Researcher: The target is phosphoribosylglycinamide formyltransferase from a Nitrospinota bacterium: MTAKHKYAVFVSGRGSNLRAMFEANKDGRLSYKPSLVVTDVAAAPALECARENGVETLFIDPSVHKGRRAFAERALPELRKRGIDTVCLAGFMRIVDKSLVEAFSGRMINIHPALLPAFPGLDAQKQALEAGAKESGCTVHFVDDGVDTGPTIMQVKVPVLEGDSVESLSSRILAQEHRIYPEVIQALMEDRIIVSGGTVKMSPPARSGPR

The starting minibinder is: MEEERRREAAARLFELAAEALRRAGVDPDAPLDRRDREDVERVAAGGDPSPIYARGRGASLLARYLASYLSRLKEYGDPEEEAEDIERILRRLR

Predicted structure:
Amino acid sequence: MTAKHKYAVFVSGRGSNLRAMFEANKDGRLSYKPSLVVTDVAAAPALECARENGVETLFIDPSVHKGRRAFAERALPELRKRGIDTVCLAGFMRIVDKSLVEAFSGRMINIHPALLPAFPGLDAQKQALEAGAKESGCTVHFVDDGVDTGPTIMQVKVPVLEGDSVESLSSRILAQEHRIYPEVIQALMEDRIIVSGGTVKMSPPARSGPR
Amino acid sequence: MEEERRREAAARLFELAAEALRRAGVDPDAPLDRRDREDVERVAAGGDPSPIYARGRGASLLARYLASYLSRLKEYGDPEEEAEDIERILRRLR
């Protein structure tokens, strides 16, 4: 594997998207495992997932490193010394400090369970249901200083069905997250995502074969 | 010298949200109506954001955005940074 880039995954919880990255790696859809899994929760279930897949973990204790700036000051040296130039947020609940965003400008991404800019922030599926939305979805986007405000890379619509609960809508959206987030990560690791004039385009993979 | 950057996040958030809203064809310069303003202020004071979400299109996208941000800040932020961000948001609502 001759990757030009290394990525870290930031998680706060179960890590279902992290698990999907490992499954995509095992089945060849994603050529790269994370080099580091970073969490702000000591008992995050995602840590076991990382361990089972042989990936180093880093816990940054928010009771010691208080606030988004202290978190960034703790994370940045650890990311840099490992040569990590790409950050994927996957269920990371803290607001990312601008120093960390700037350090990974153009290489920090997130996935959000809504058709951004609709329903940003917490409880996106609940927001969609309470608004009476007929469709929702998921968005992979670059991270900027705001919450869920960066340019969209890929977005997939998911219907909101009559009688949906937060749980049933979330499961339907999550299935699409698990499909598209590894796809975008692969493209980013292969330098196939091009930003021009505020527009983001993802080119198809290069042909594999004899060269 | 002053180490500024903690007090700017909420003002920056308004600007970034405004840009995202403009991209979606929503006029971010329209003022929050009184009900939206009161709901955002209530959430800033620790109140539950669910009632503003339940209004759906009866609450502006900006109001819902701010309520969601403030809830995340209160739940996952540092109290010192939280207070500065909250004060900045409240000042901009007035």

Modeller: Every structure here is computed, and each effect on binding is a judgement from the predicted interface, not a measurement.

Researcher: The first trial is A20→V + S68→Y, in binder helices 1 and 4. What do the old residues touch, and what happens?

Modeller: The starting design has no reliable placement on the target, so neither has a known partner. The pair is expected to reduce affinity. The variant's position is just as uncertain, leaving no contacts to explain why.

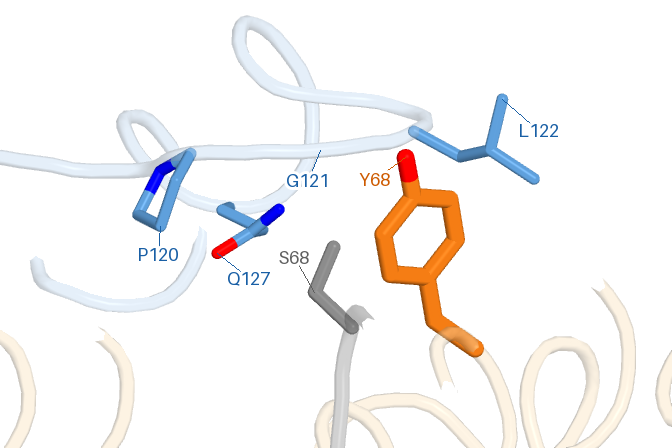
S68→Y near target P120, G121, L122 and Q127, with the old side chain gray, the new one orange and target residues blue. Only one of the repeated predictions is pictured each time, with dashes for its possible hydrogen bonds; the discussion ignores those that don't recur across predictions.

Researcher: What about R5→K + R72→N, in the same helices?

Modeller: Neither arginine has assignable contacts. Predicted affinity decreases. Lysine keeps the positive charge and asparagine drops it, but with the binder still unplaced I cannot blame either.

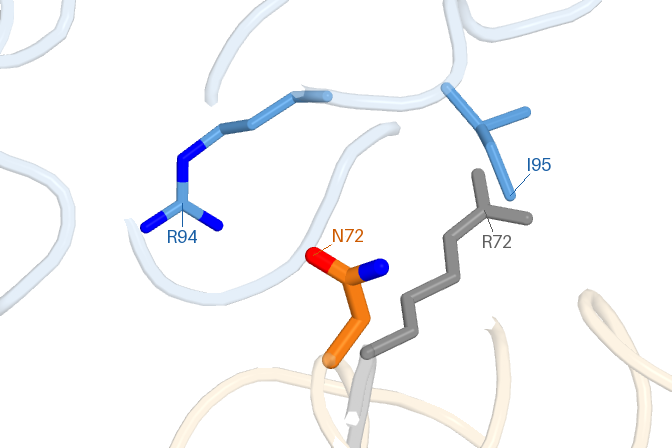
R72→N near target R94 and I95, with the old binder overlaid on the new pose.

Researcher: And A20→S + D78→G, the latter in the loop after helix 4?

Modeller: Their partners are likewise unknown. The calculation disfavors the pair. Glycine generally loosens a loop, though no dependable complex emerges to show whether that matters.

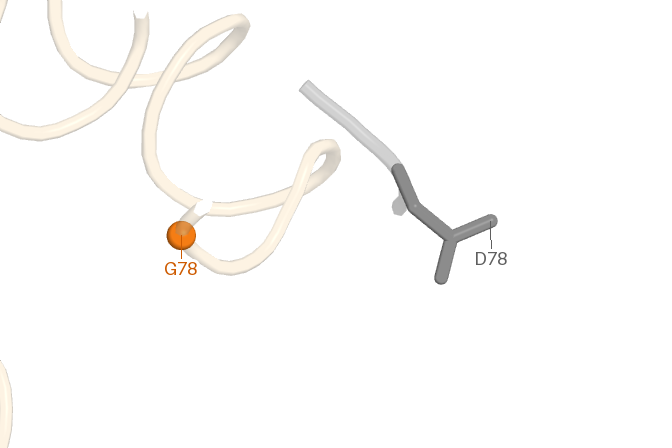
D78→G, with the old binder overlaid on the new pose and no target residue close enough to draw.

Researcher: S68→V + R72→Y changes neighboring turns of helix 4. How does it fare?

Modeller: It swaps polar residues with undefined contacts for greasier ones, and is expected to hurt. The added hydrophobic surface brings no settled interface.

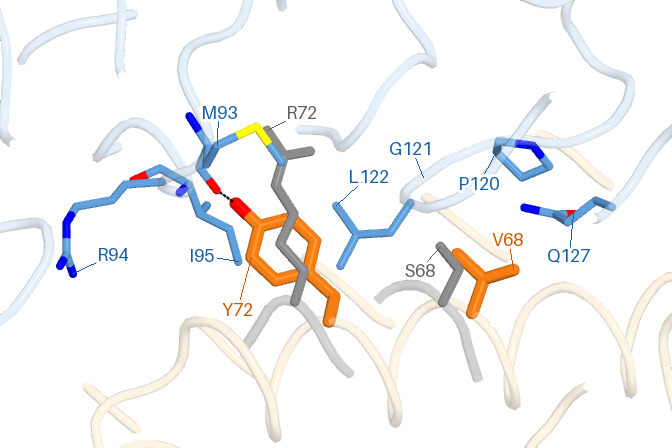
S68→V + R72→Y near target M93, I95, P120 and L122.

Researcher: What does L13→S + R72→E do?

Modeller: Helix 1 loses a leucine and helix 4 has a charge reversed, both at sites without established partners. The modelled interaction gets weaker, and the placement remains too doubtful to say why.

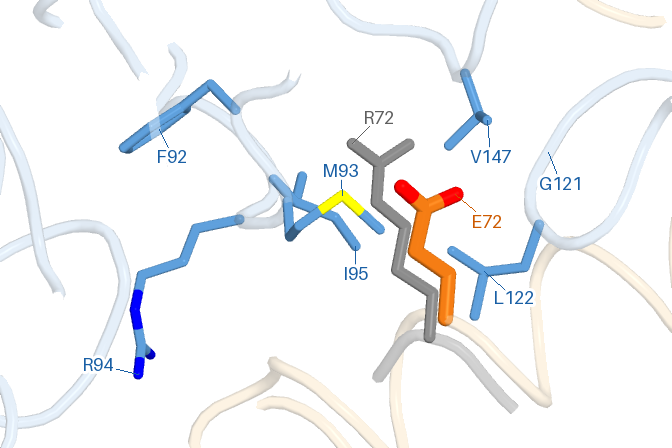
R72→E near target M93, I95, L122 and V147.

Researcher: And A54→E + Y69→R, in helices 3 and 4?

Modeller: Charges replace neutral residues whose contacts are unknown. This too is disfavored by the calculation, with no trustworthy pose to interpret. The starting design remains the template.

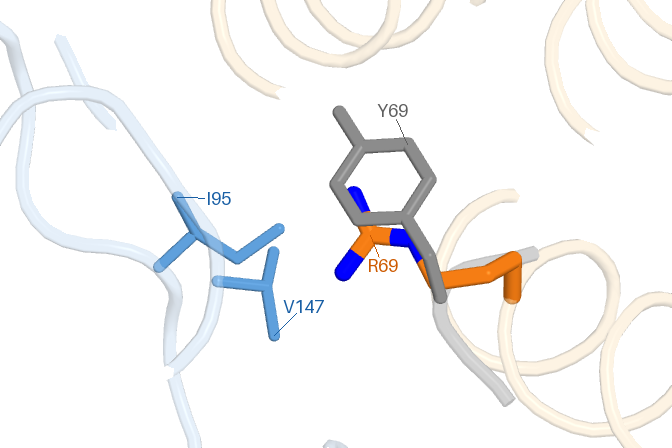
Y69→R near target I95 and V147.

Researcher: Next is Y65→F + E75→R, both in helix 4.

Modeller: Neither old residue has a defined partner. Predicted affinity increases, and this becomes the template. The binder now has a credible placement, with F65 against target P117, P120 and T149, and R75 grazing target L122. A ring without a hydroxyl plausibly suits that proline-rich patch, although the charge reversal could also contribute.

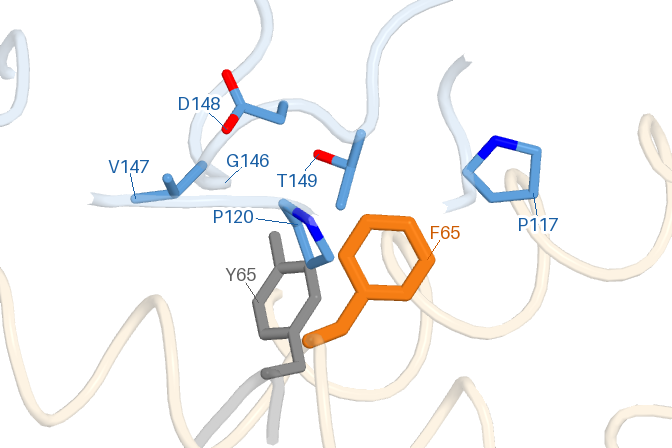
Y65→F near target P117, P120 and T149.

Researcher: On that template, what about L13→P + R35→E, in helices 1 and 2?

Modeller: L13 only brushes target G146, and R35 has no persistent contact. The pair is expected to enhance affinity greatly and is carried forward. Neither new residue steadily touches the target, and binder E82 loses its salt bridge to target R68, so the contacts do not explain the gain. Proline usually disturbs a helix and might shift how helix 1 sits, but that is speculation.

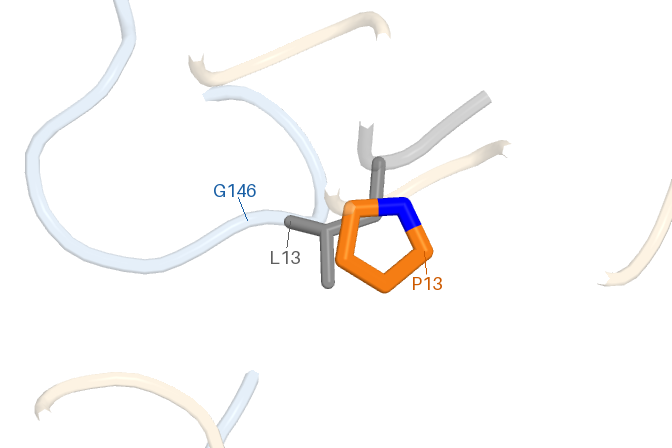
L13→P near target G146.

Researcher: Then L16→E + S68→D?

Modeller: L16 rests against target D144, D145 and T149. Binder S68 lies on target P120 and hydrogen-bonds to its backbone. The modelled interaction gets much weaker, and the binder loses its defined position. Glutamate would probably be repelled by the target aspartates, while aspartate cannot normally donate a hydrogen bond as serine can. Either could be responsible.

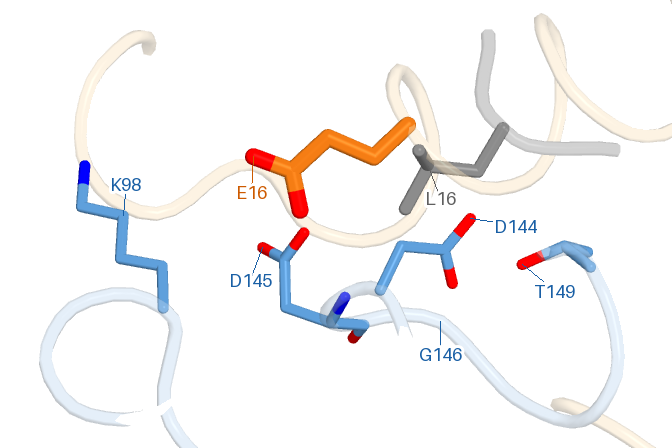
L16→E near target D144, D145 and T149, with the variant overlaid on the earlier design's pose.

Researcher: What happens with R72→Y + Y76→L?

Modeller: R72 hydrogen-bonds to the backbone of target M93 and lies along target I95, L122 and V147. Y76 nestles against target M93, R94 and L122, its backbone hydrogen-bonding to R94. Predicted affinity decreases sharply, and no reliable pose survives. Arginine offers a long nonpolar stem with a polar tip, which a rigid ring probably cannot imitate, and leucine covers less surface than tyrosine. Their effects cannot be separated here.

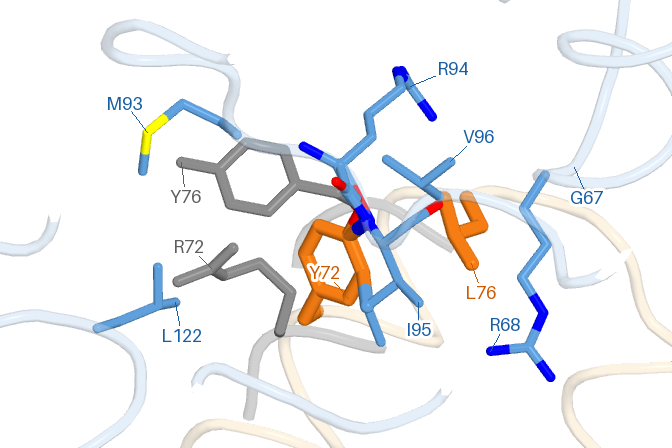
R72→Y + Y76→L near target M93, R94, I95 and L122.

Researcher: How about F65→Y + Y69→D?

Modeller: F65 covers target P117, P120 and T149. Binder Y69 contacts target I95, G146 and V147 and hydrogen-bonds to target R68. The calculation strongly disfavors the pair, and the placement becomes uncertain. Aspartate would put a charge on a largely nonpolar patch, so this does not prove that the restored hydroxyl at 65 is harmful.

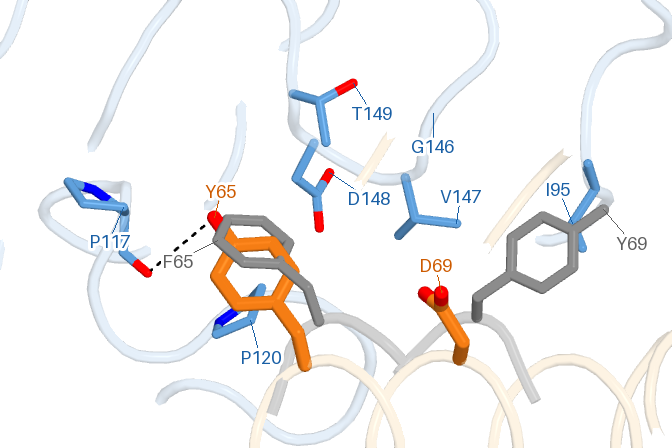
F65→Y + Y69→D near target I95, P117, P120, V147 and T149.

Researcher: And S68→A + Y69→L?

Modeller: These binder residues hydrogen-bond to the target's P120 backbone and R68, respectively, besides making nonpolar contacts. The change is expected to hurt considerably. A68 still touches target P120, but L69 keeps only target V147, and both hydrogen bonds vanish. Binder D78 also leaves target K66. The hydroxyls, the ring's reach or both seem to matter.

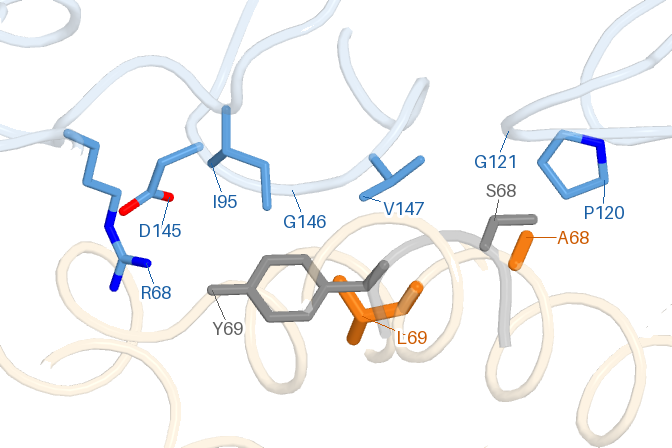
S68→A + Y69→L near target R68, I95, P120 and V147.

Researcher: Back in helix 1, what does L16→I + A17→P do?

Modeller: L16 sits against target D144, D145 and T149, while A17 just reaches T149. It is expected to reduce affinity. I16 makes no lasting contact, and P17 skims target D145. Binder R12 loses its salt bridge to D145, and binder A20 and R23 let go of T149, though R23 gains a salt bridge to D144. The helix appears to shift, perhaps because proline and beta-branched isoleucine both suit helices less well.

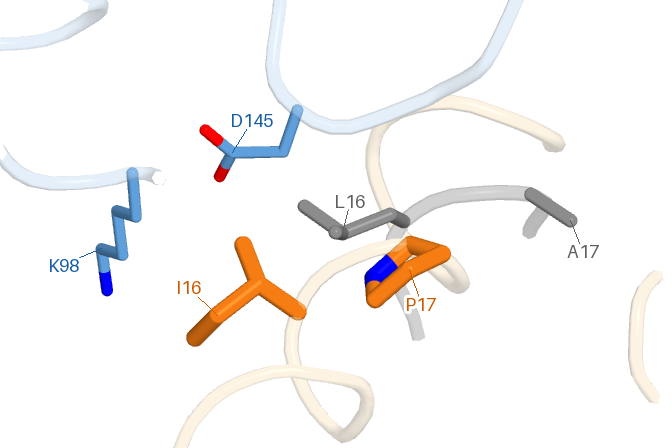
L16→I + A17→P near target K98 and D145, with the old binder overlaid on the new pose.

Researcher: What about Y76→I + D78→Q?

Modeller: Y76 lies across target M93, R94 and L122, and D78 touches target K66 and G67. Predicted affinity falls steeply, and the pose is no longer dependable. As with leucine, an aliphatic residue may not fill the ring's place at 76. Removing a negative charge beside the target lysine could also cost something.

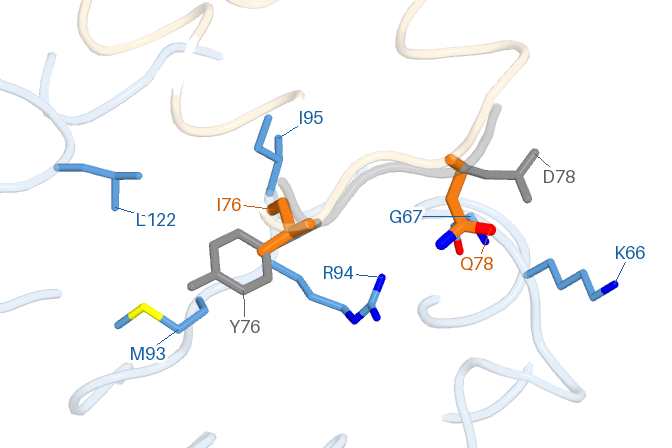
Y76→I + D78→Q near target K66, G67, M93, R94 and L122.

Researcher: And L61→P + D85→T, in helices 4 and 5?

Modeller: L61 leans on target P117, and D85 forms a salt bridge with target R68. The pair is expected to help and becomes the template. Neither new residue keeps a steady contact. Instead, binder L21 meets P117 and binder E82 regains its salt bridge to R68. Binder E81 comes near the like-charged target D97, and binder D78 leaves target G67. Other residues taking over may offset the losses, but the contacts do not clearly explain a net gain.

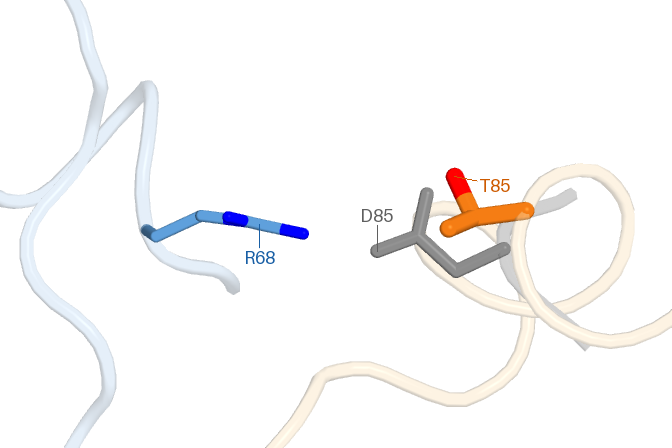
D85→T near target R68.

Researcher: How does R23→K + S68→I compare with that template?

Modeller: R23 hydrogen-bonds to the backbone of target T149 and rests on target P151, while binder S68 still bonds to the backbone of target P120. The modelled interaction becomes far weaker, with no convincing placement. Isoleucine adds bulk and has no hydroxyl, and lysine lacks arginine's flat, hydrogen-bonding head. Either loss could matter.

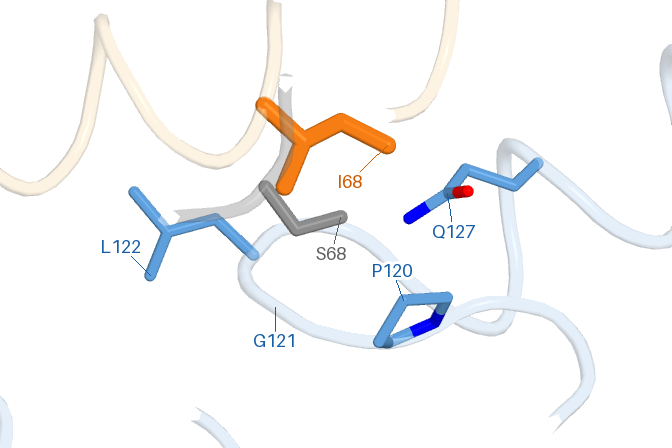
S68→I near target P120, G121, L122 and Q127.

Researcher: And R23→E + D78→G?

Modeller: R23 holds target T149 and P151, and D78 now touches only target K66. This is heavily disfavored by the calculation, and the pose again becomes unreliable. Glutamate cannot replace arginine as a hydrogen-bond donor, and glycine may make the loop too flexible. Neither mutation is tested alone.

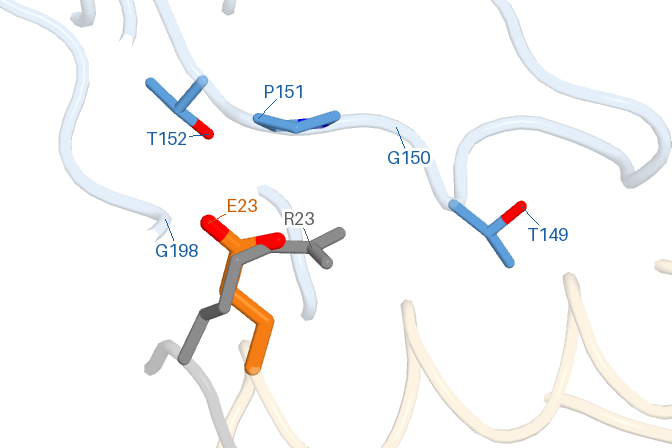
R23→E near target T149, G150 and P151, with the variant overlaid on the earlier design's pose.

Researcher: Which design comes out best overall?

Modeller: The one carrying L13→P + R35→E + L61→P + Y65→F + E75→R + D85→T. Its interface is confidently modelled, and its predicted affinity is far above the start's.

Its sequence is: MEEERRREAAARPFELAAEALRRAGVDPDAPLDREDREDVERVAAGGDPSPIYARGRGASPLARFLASYLSRLKRYGDPEEEAETIERILRRLR

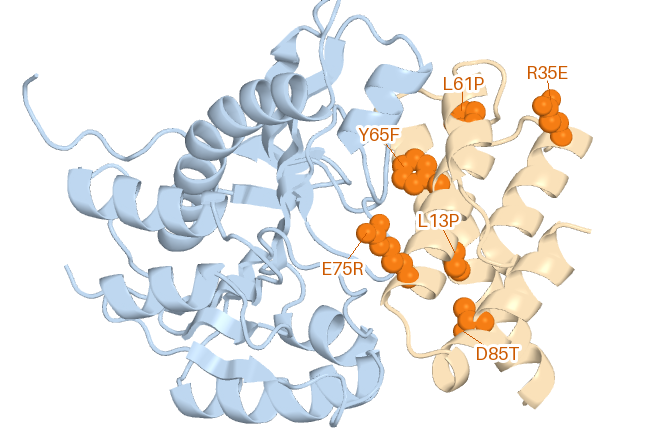
The whole final complex, with the target pale blue, the binder pale orange and side chains that differ from the start as orange spheres.

Researcher: So what does this target want from a binder?

Modeller: The predictions favor a helix 4 that combines nonpolar contact with well-placed hydrogen bonds. That means phenylalanine at 65 against target P117 and P120, a small hydroxyl at 68 for the P120 backbone, tyrosine at 69 between target I95 and R68, arginine at 72 reaching the M93 backbone, and tyrosine at 76 over target M93, R94 and L122.

In helix 1, they favor leucine at 16, with arginines at 12 and 23 engaging target D145 and the T149 backbone. Acidic binder residues at 78, 81 and 82 suit the target's basic stretch from K66 to R69.

They disfavor designs that put negative charge at binder 16, 23, 68 or 69, trade the tyrosines at 69 and 76 for aliphatic residues, or replace S68, R72 or D78. Proline depends on its site, appearing in favored pairs at 13 and 61 and a disfavored one at 17. Because every mutation comes with a partner, these preferences for individual positions remain inferences.